# Mutating a nanobody against a Thalassotalea DUF2141 protein

A phenylalanine on one of the target's strands marked this site, with tyrosines, an arginine and acidic residues nearby. The target was a DUF2141 domain-containing protein from Thalassotalea, possibly just one domain of it, and the binder was a nanobody. All structures and binding effects here were model predictions, so experiments might show something different.

Target sequence: MKIKLTIATTLLTLSANVFSHSLQLEIREVKSNQGKILAQLFKGESNYQANKPMMAQQSMAKEGTLILTFSNLENGEYAIRYFHDENSDNQLATNLIGIPTEGYGYSNNAKGNFGPAKYQDMKVSIVDSDVITHSTVIY

Starting nanobody: EVQLVESGGGLVQAGGSLRLFCAASGFIFDMKPAAWLRQAPGKRREWVALIRPFDITSYADSVKDRFTISRDNAKNTVSLQMNSLKPEDTAIYFCARVLSRSKVLWGQGTQVTVSS

Predicted structure:
């Protein structure tokens, strides 16, 4: 009588969580090439409310349309806020009158009503795909 | 109509501290700069401290390391902590908020007097 010792080599390929998704923010109506766009990405509402960004990006400002890409994101909800830092050094701070307004915006083209934009209006969901969100700069 | 109201000014001895507050009565732009400026008698108004989005701050050299600007967006306030005050800091202090390329809101000012 054969004793069958089956060592079941379970080739469970563990699906590693893949952090290869990207979120692009298309920023529209940038008014000048001066300075930089600075952006913060938040994962989830609690981090947004706590002012705890997951990552930040910056790019030289480009008049018209500018794209910022946040890479290596897992599935989840995200929010972005940004501003146009047109002020290149401290010399402009001595002339507050006439200093160019720093433009700003939020993912999903969200707007604030007498305060910061609400997370629920900003949120963008990654579900197994890359995502594009849009914002028109408010100057 | 949005209005800015400064408070916290007064008379203080040299070496002392004061904290100024600037409250807005209407809506605020959390992503717009706010500043403190001052004007001493017979002098032009000068920049003192600036707070920008993401709480990026900058200071005039004359107040650096003595003054701290901060913002509380939940309370719609901007404040200026002034430490190690000198008689040279005697001035009317103004709060300013940038609304647009062409519009800055100003408070009425609050007097700070530093005695020797």
């Amino acid at each position: 009588m054969k004793i069958k010792l089956t060592i079941a080599t379970t080739l469970l390929t563990l699906s590693a969580n893949v952090f290869s998704h990207s979120l692009q923010l298309e920023i529209r109506e940038v008014k000048s090439n001066q300075g930089k766009i600075l952006a913060q990405l938040f994962k989830g509402e609690s981090n947004y409310q706590a002012n705890k960004p997951m990552m930040a990006q910056q790019s030289m400002a480009k008049e018209g349309t500018l794209i910022l890409t946040f890479s290596n994101l897992e599935n989840g909800e995200y929010a972005i806020r940004y501003f146009h830092d047109e002020n290149s050094d401290n010399q402009l701070a001595t002339n507050l009158i006439g200093i160019p307004t720093e433009g700003y915006g939020y993912s999903n083209n969200a707007k604030g009503n007498f305060g910061p934009a609400k997370y629920q209006d900003m949120k963008v969901s990654i579900v197994d795909s890359d995502v594009i969100t849009h914002s028109t700069v408010i100057y | 109509e949005v209005q800015l109201v400064e408070s916290g000014g007064g008379l203080v001895q040299a070496g002392g501290s004061l904290r100024l507050f600037c409250a807005a009565s209407g809506f605020i732009f959390d992503m717009k700069p706010a500043a403190w400026l001052r004007q001493a008698p017979g002098k032009r108004r000068e920049w003192v401290a600036l707070i920008r989005p993401f709480d990026i701050t900058s200071y005039a050299d004359s107040v650096k390391d003595r003054f701290t600007i901060s913002r509380d967006n939940a309370k719609n306030t901007v404040s200026l902590q002034m430490n190690s005050l000198k008689p040279e800091d005697t001035a009317i202090y103004f709060c300013a908020r940038v609304l647009s390329r062409s519009k800055v809101l100003w408070g009425q000012g609050t007097q700070v007097t530093v005695s020797s």

Numbering ran sequentially along each chain, without an antibody scheme. At the start, the binder's CDR2 gathered around that phenylalanine, target F83, while CDR1 lay against target Y104 and F114, and CDR3 met target T101 and E86. Each trial mutated the best design so far, called the parent sequence, and was compared with it.

## Trial 1: F to S at position 29, M to F at position 31

With these two CDR1 mutations, the binder's predicted association with the target seemed to hold. Binder F29 had no steady contact, and serine only grazed target Y104. At position 31, phenylalanine kept methionine's packing on target R81 and Y104 but traded Y82 for F83 and Y106. The exchange brought no clear benefit, and neither mutation was kept.

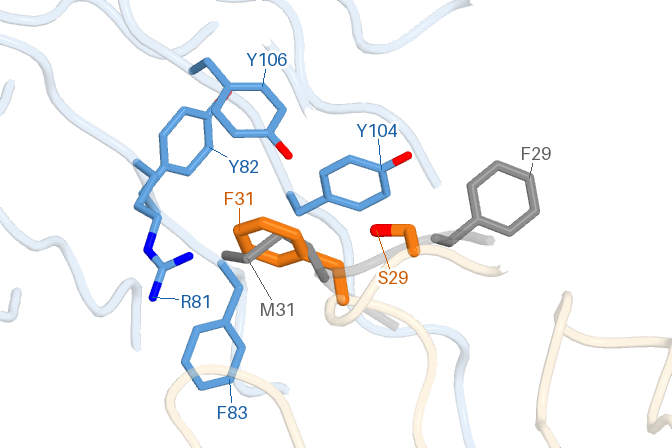
M to F at position 31 and F to S at position 29 are shown near target R81, F83 and Y104, with old side chains gray, new ones orange and target residues blue. Dashes in these pictures mark polar contacts in a single prediction; the text counts only contacts that most of the models share.

## Trial 2: F to S at position 29, R to K at position 52

This pair was modeled as enhancing binding. In CDR2, R52 had formed salt bridges with target D85 and E102. Lysine kept D85, reached D89 in place of E102, and hydrogen bonded to the target's N87 backbone, while binder S29 packed on target Y104. The compact amine may have suited this acidic patch better, though the pairing left the credit uncertain. Both mutations entered the parent sequence.

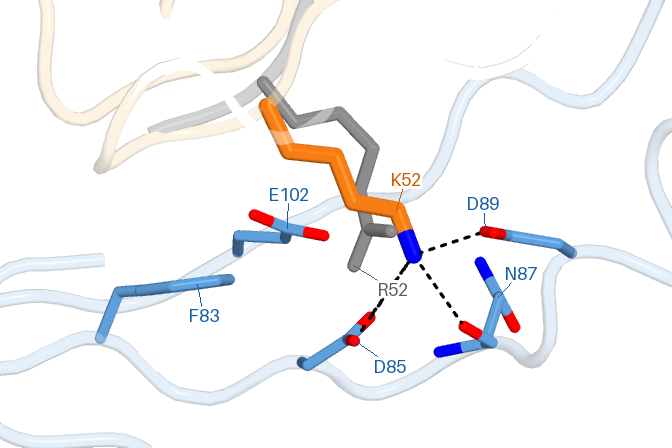
R to K at position 52 is shown with target D85, N87, D89 and E102.

## Trial 3: K to R at position 32

When this CDR1 mutation was introduced alone, the predicted complex was tighter. Both side chains hydrogen bonded to the target backbone at E102 and Y139 and packed on Y104, so the contacts did not explain the gain. Arginine's flat guanidinium group may have bridged the backbone oxygens with better geometry. R32 was carried forward.

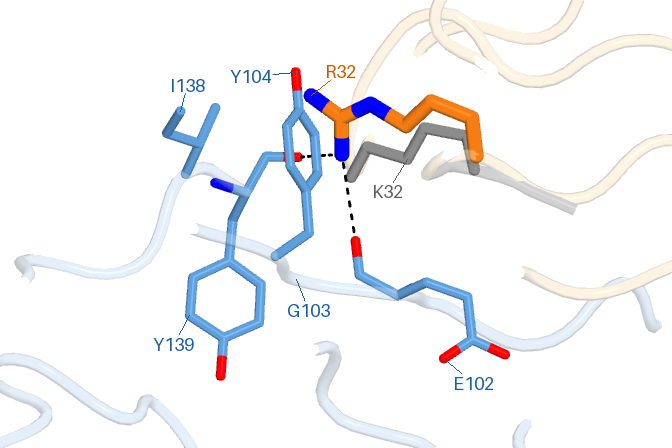
K to R at position 32 is shown with target E102, Y104 and Y139.

## Trial 4: S to K at position 29, S to P at position 102

With these mutations, the computed association deteriorated sharply. Binder S29 had only brushed target Y104 and Y106, whereas lysine hydrogen bonded to Y104 and the G112 backbone. In CDR3, proline skimmed target T101 where serine had made no steady contact. These additions did not explain the loss, although proline could have strained the loop. The parent sequence stayed.

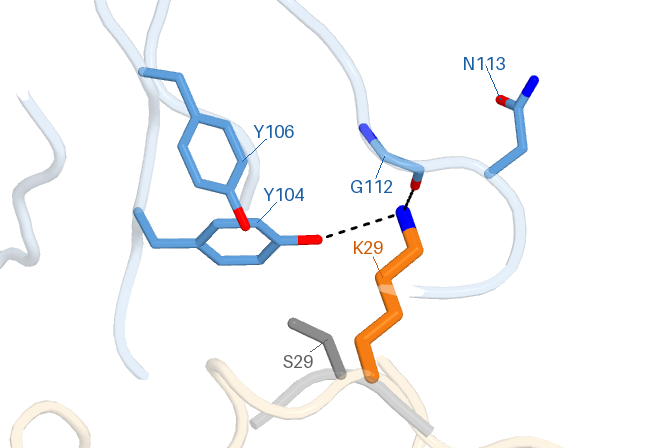
S to K at position 29 is shown with target Y104, Y106 and G112.

## Trial 5: F to N at position 54, S to A at position 102

In the model, this combination severely impaired binding. Binder F54 in CDR2 had covered target L38, A39, Q40, R81, Y82 and F83, but asparagine reached only Q40. Binder position 102 lacked steady contacts either way. Uncovering that strand surface was the likelier cause, since a small polar amide is a poor substitute for a broad ring. Both mutations were dropped.

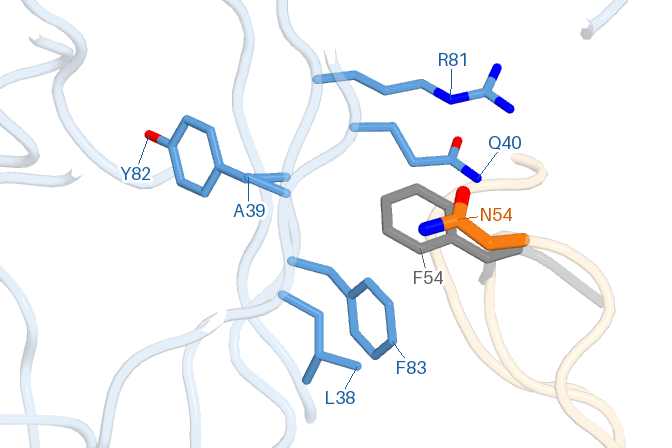
F to N at position 54 is shown with target L38, Q40, R81 and F83.

## Trial 6: S to H at position 29, I to V at position 56

Once these mutations were in place, the predicted complex was weaker. Histidine packed on the target tyrosines that serine had grazed and hydrogen bonded to Y106. In CDR2, however, the shorter valine lost isoleucine's contact with target F83. Either that gap or the extra bulk at position 29 could have been responsible, and neither mutation was retained.

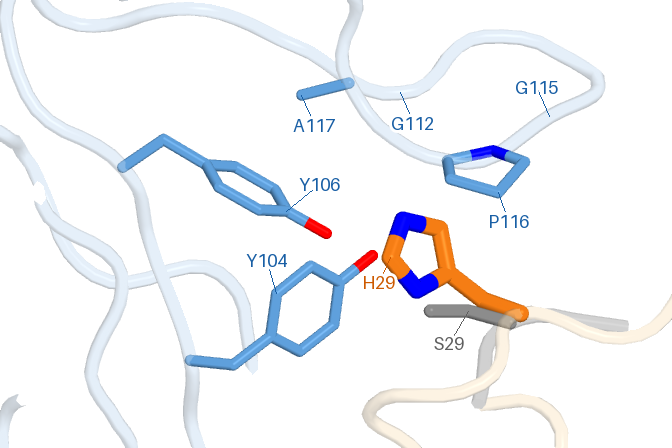
S to H at position 29 is shown with target Y104 and Y106.

## Trial 7: A to F at position 35, K to N at position 52

With this pair, the modeled association seemed to worsen. Binder A35 in CDR1 had lightly touched target I99, while phenylalanine packed on L92. Asparagine at position 52 rested on target F83 and gave up lysine's salt bridge to D85, and binder I56 lost its F83 contact. Removing a positive charge beside an aspartate was a plausible cost. The parent sequence was unchanged.

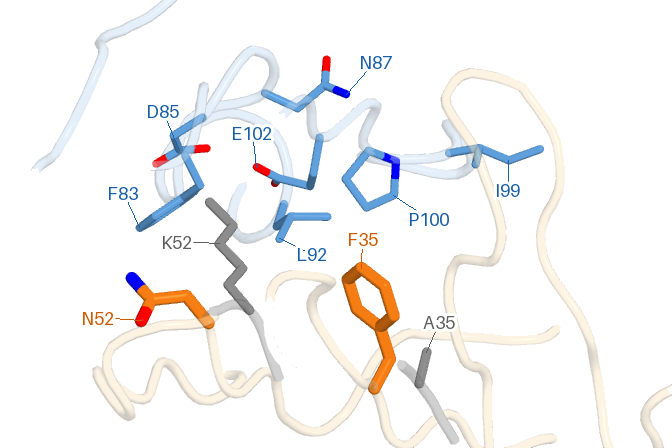
K to N at position 52 and A to F at position 35 are shown with target F83, D85, L92 and I99.

## Trial 8: A to P at position 35, F to W at position 54

Modeled together, these mutations appeared to impair binding. Proline packed on target L96 in place of alanine's light touch on I99, and tryptophan covered the same target residues as phenylalanine. The contacts offered no clear explanation. The larger ring may have fitted less well, or proline may have disturbed the binder's backbone. Neither was kept.

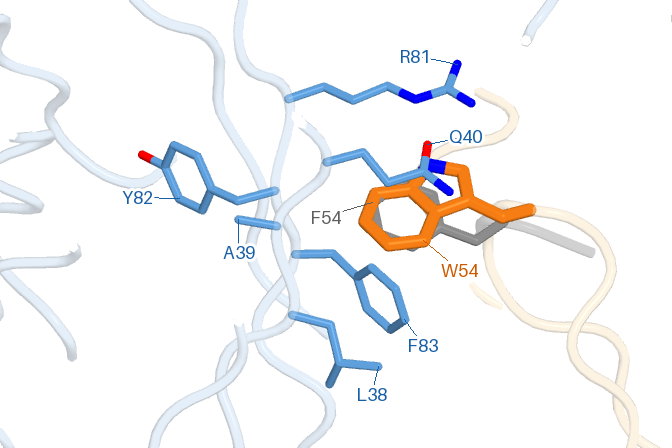
F to W at position 54 is shown with target L38, Q40, R81 and F83.

## Trial 9: M to E at position 31, P to M at position 53

When these mutations were introduced, the computed complex was much weaker. Glutamate hydrogen bonded to target Y106 and still touched Y104, but lost methionine's packing on R81 and Y82. At position 53, methionine added target R81 to proline's F83 contact. Placing a charge among aromatic rings may have been costly, as may loosening CDR2 by removing its proline. Both were discarded.

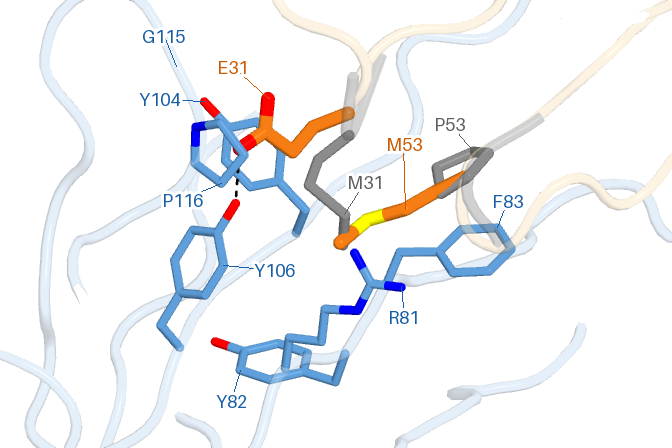
M to E at position 31 and P to M at position 53 are shown with target R81, F83, Y104 and Y106.

## Trial 10: R to K at position 32, K to R at position 52

With both starting residues restored, the predicted association fell steeply. Binder K32 had the same partners as arginine, while binder R52 bridged target D85 and E102 but lacked lysine's packing on D85. Both charges were conserved, which suggested that side-chain shape mattered too. The parent sequence kept R32 and K52.

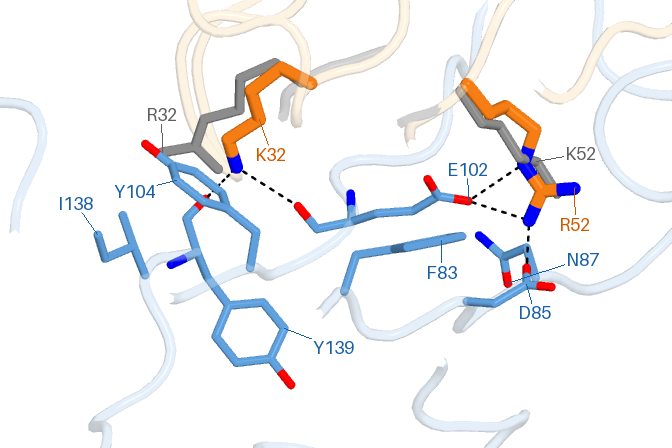
R to K at position 32 and K to R at position 52 are shown with target D85, E102, Y104 and Y139.

## Trial 11: F to Q at position 27, R to M at position 32

These CDR1 mutations were modeled as greatly impairing binding. Binder F27 had lain along target F114, G115 and P116, whereas glutamine touched only F114. Methionine preserved the packing on target Y104 but could not donate arginine's hydrogen bonds to the E102 and Y139 backbone. Either loss could have mattered, and both mutations were dropped.

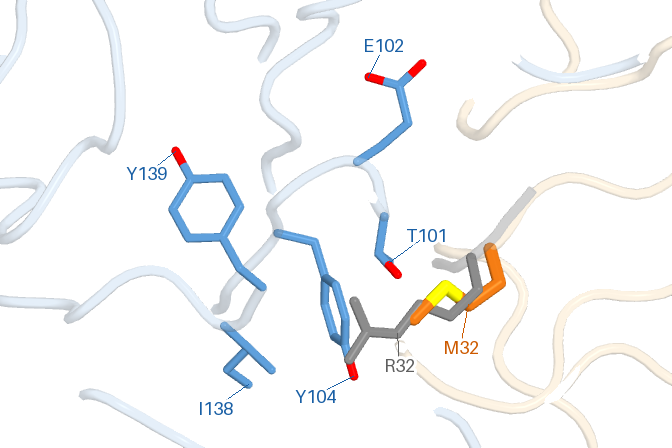
R to M at position 32 is shown with target E102, Y104 and Y139.

## Trial 12: S to Y at position 29, P to L at position 53

With these two introduced, the complex was predicted to be far weaker. Binder S29 had skimmed target Y104 and Y106, and binder P53 had packed on F83. The mutant could not be placed reliably on the target, so its contacts were unknown. Crowding or a reshaped CDR2 could only be guessed at. The parent sequence stood.

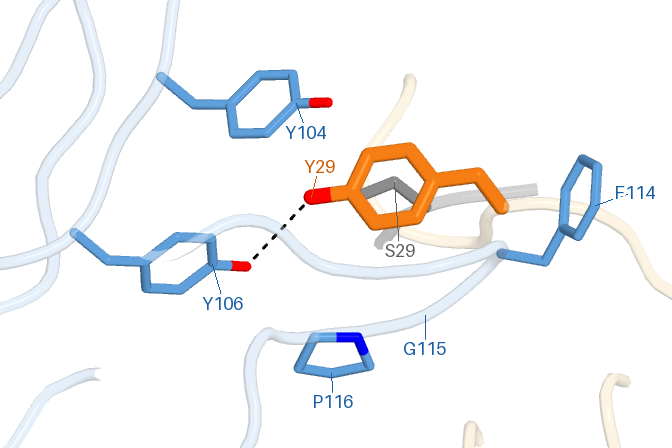
S to Y at position 29 is shown with target Y104, Y106 and F114.

## Trial 13: P to A at position 33, V to N at position 98

With these mutations, the predicted association improved. Binder P33 in CDR1 had packed on target I99 and E102, while alanine hydrogen bonded to E102 through its backbone, presumably using the NH that proline lacks. In CDR3, asparagine kept valine's packing on target I99 and added hydrogen bonds to E102 and the P100 backbone. Binder R32 also gained a salt bridge with E102. Surrounding this glutamate with donors probably helped, and both mutations were carried forward.

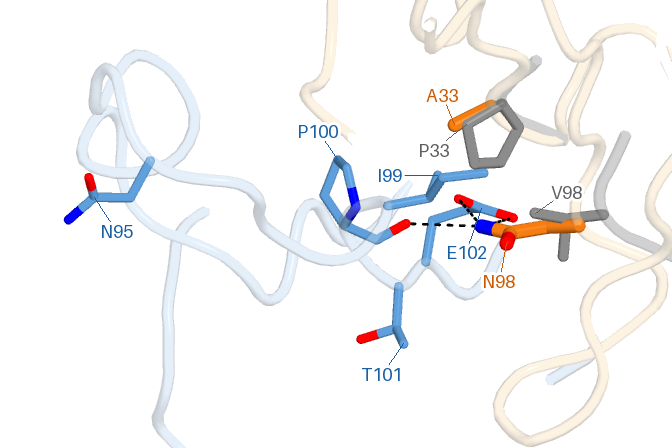
V to N at position 98 and P to A at position 33 are shown with target I99, P100 and E102.

## Trial 14: K to R at position 52, N to V at position 98

In the model, these reversions appeared to weaken binding. Arginine formed salt bridges with target D85, D89 and E102 but lost lysine's packing on D85 and P100. Valine packed on target T101 without asparagine's hydrogen bonds. Binder R32 lost its salt bridge to E102 and A33 its hydrogen bond, suggesting that these interactions depended on their neighbors. Neither mutation was kept.

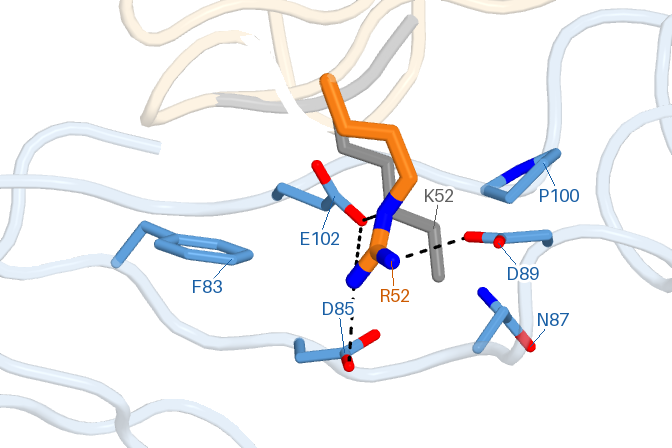
K to R at position 52 is shown with target D85, D89, P100 and E102.

## Trial 15: R to H at position 32, F to I at position 54

When this pair was introduced, the modeled complex was far weaker. Histidine retained only the packing on target Y104, losing arginine's salt bridge and backbone hydrogen bonds. Isoleucine touched target Q40, R81 and F83 but no longer L38, A39 or Y82. Both side chains probably lacked the reach of their predecessors, and the parent sequence stayed.

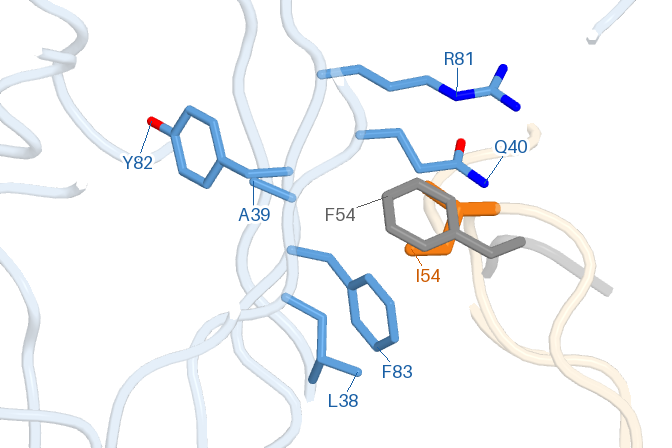
F to I at position 54 is shown with target L38, Q40, R81 and F83.

## The resulting design and what the target favored

The best design came from trial 13, with a confidently modeled interface and far better predicted binding than the start. It carried F to S at position 29, K to R at position 32, P to A at position 33, R to K at position 52 and V to N at position 98.

Final nanobody: EVQLVESGGGLVQAGGSLRLFCAASGFISDMRAAAWLRQAPGKRREWVALIKPFDITSYADSVKDRFTISRDNAKNTVSLQMNSLKPEDTAIYFCARNLSRSKVLWGQGTQVTVSS

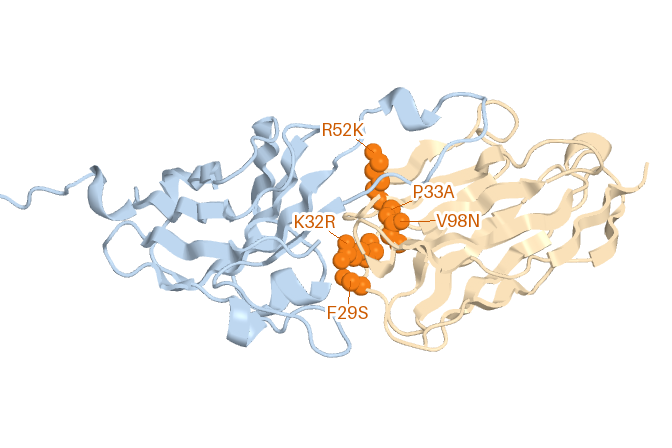
The final complex is shown with the target pale blue, the binder pale orange and side chains that differ from the start as orange spheres.

The predictions favored hydrophobic cover on the target's strands: binder F54 across the surface from L38 to F83, binder P53 and I56 against F83, and binder M31 by R81 and Y104. Binder F27 covered the target's F114 loop.

The acidic residues favored well-placed donors and positive charges. Binder R32, the A33 backbone and N98 converged on target E102, while binder K52 paired with D85 and the unmutated R101 with E86. Only arginine at position 32 was tested as a lone mutation, so the other preferences were less certain.

The predictions argued against replacing binder F54 or P53, enlarging S29 or A35, putting an acid at position 31, or removing the positive charge at 32 or 52. Even at equal charge, they favored arginine at position 32 and lysine at position 52.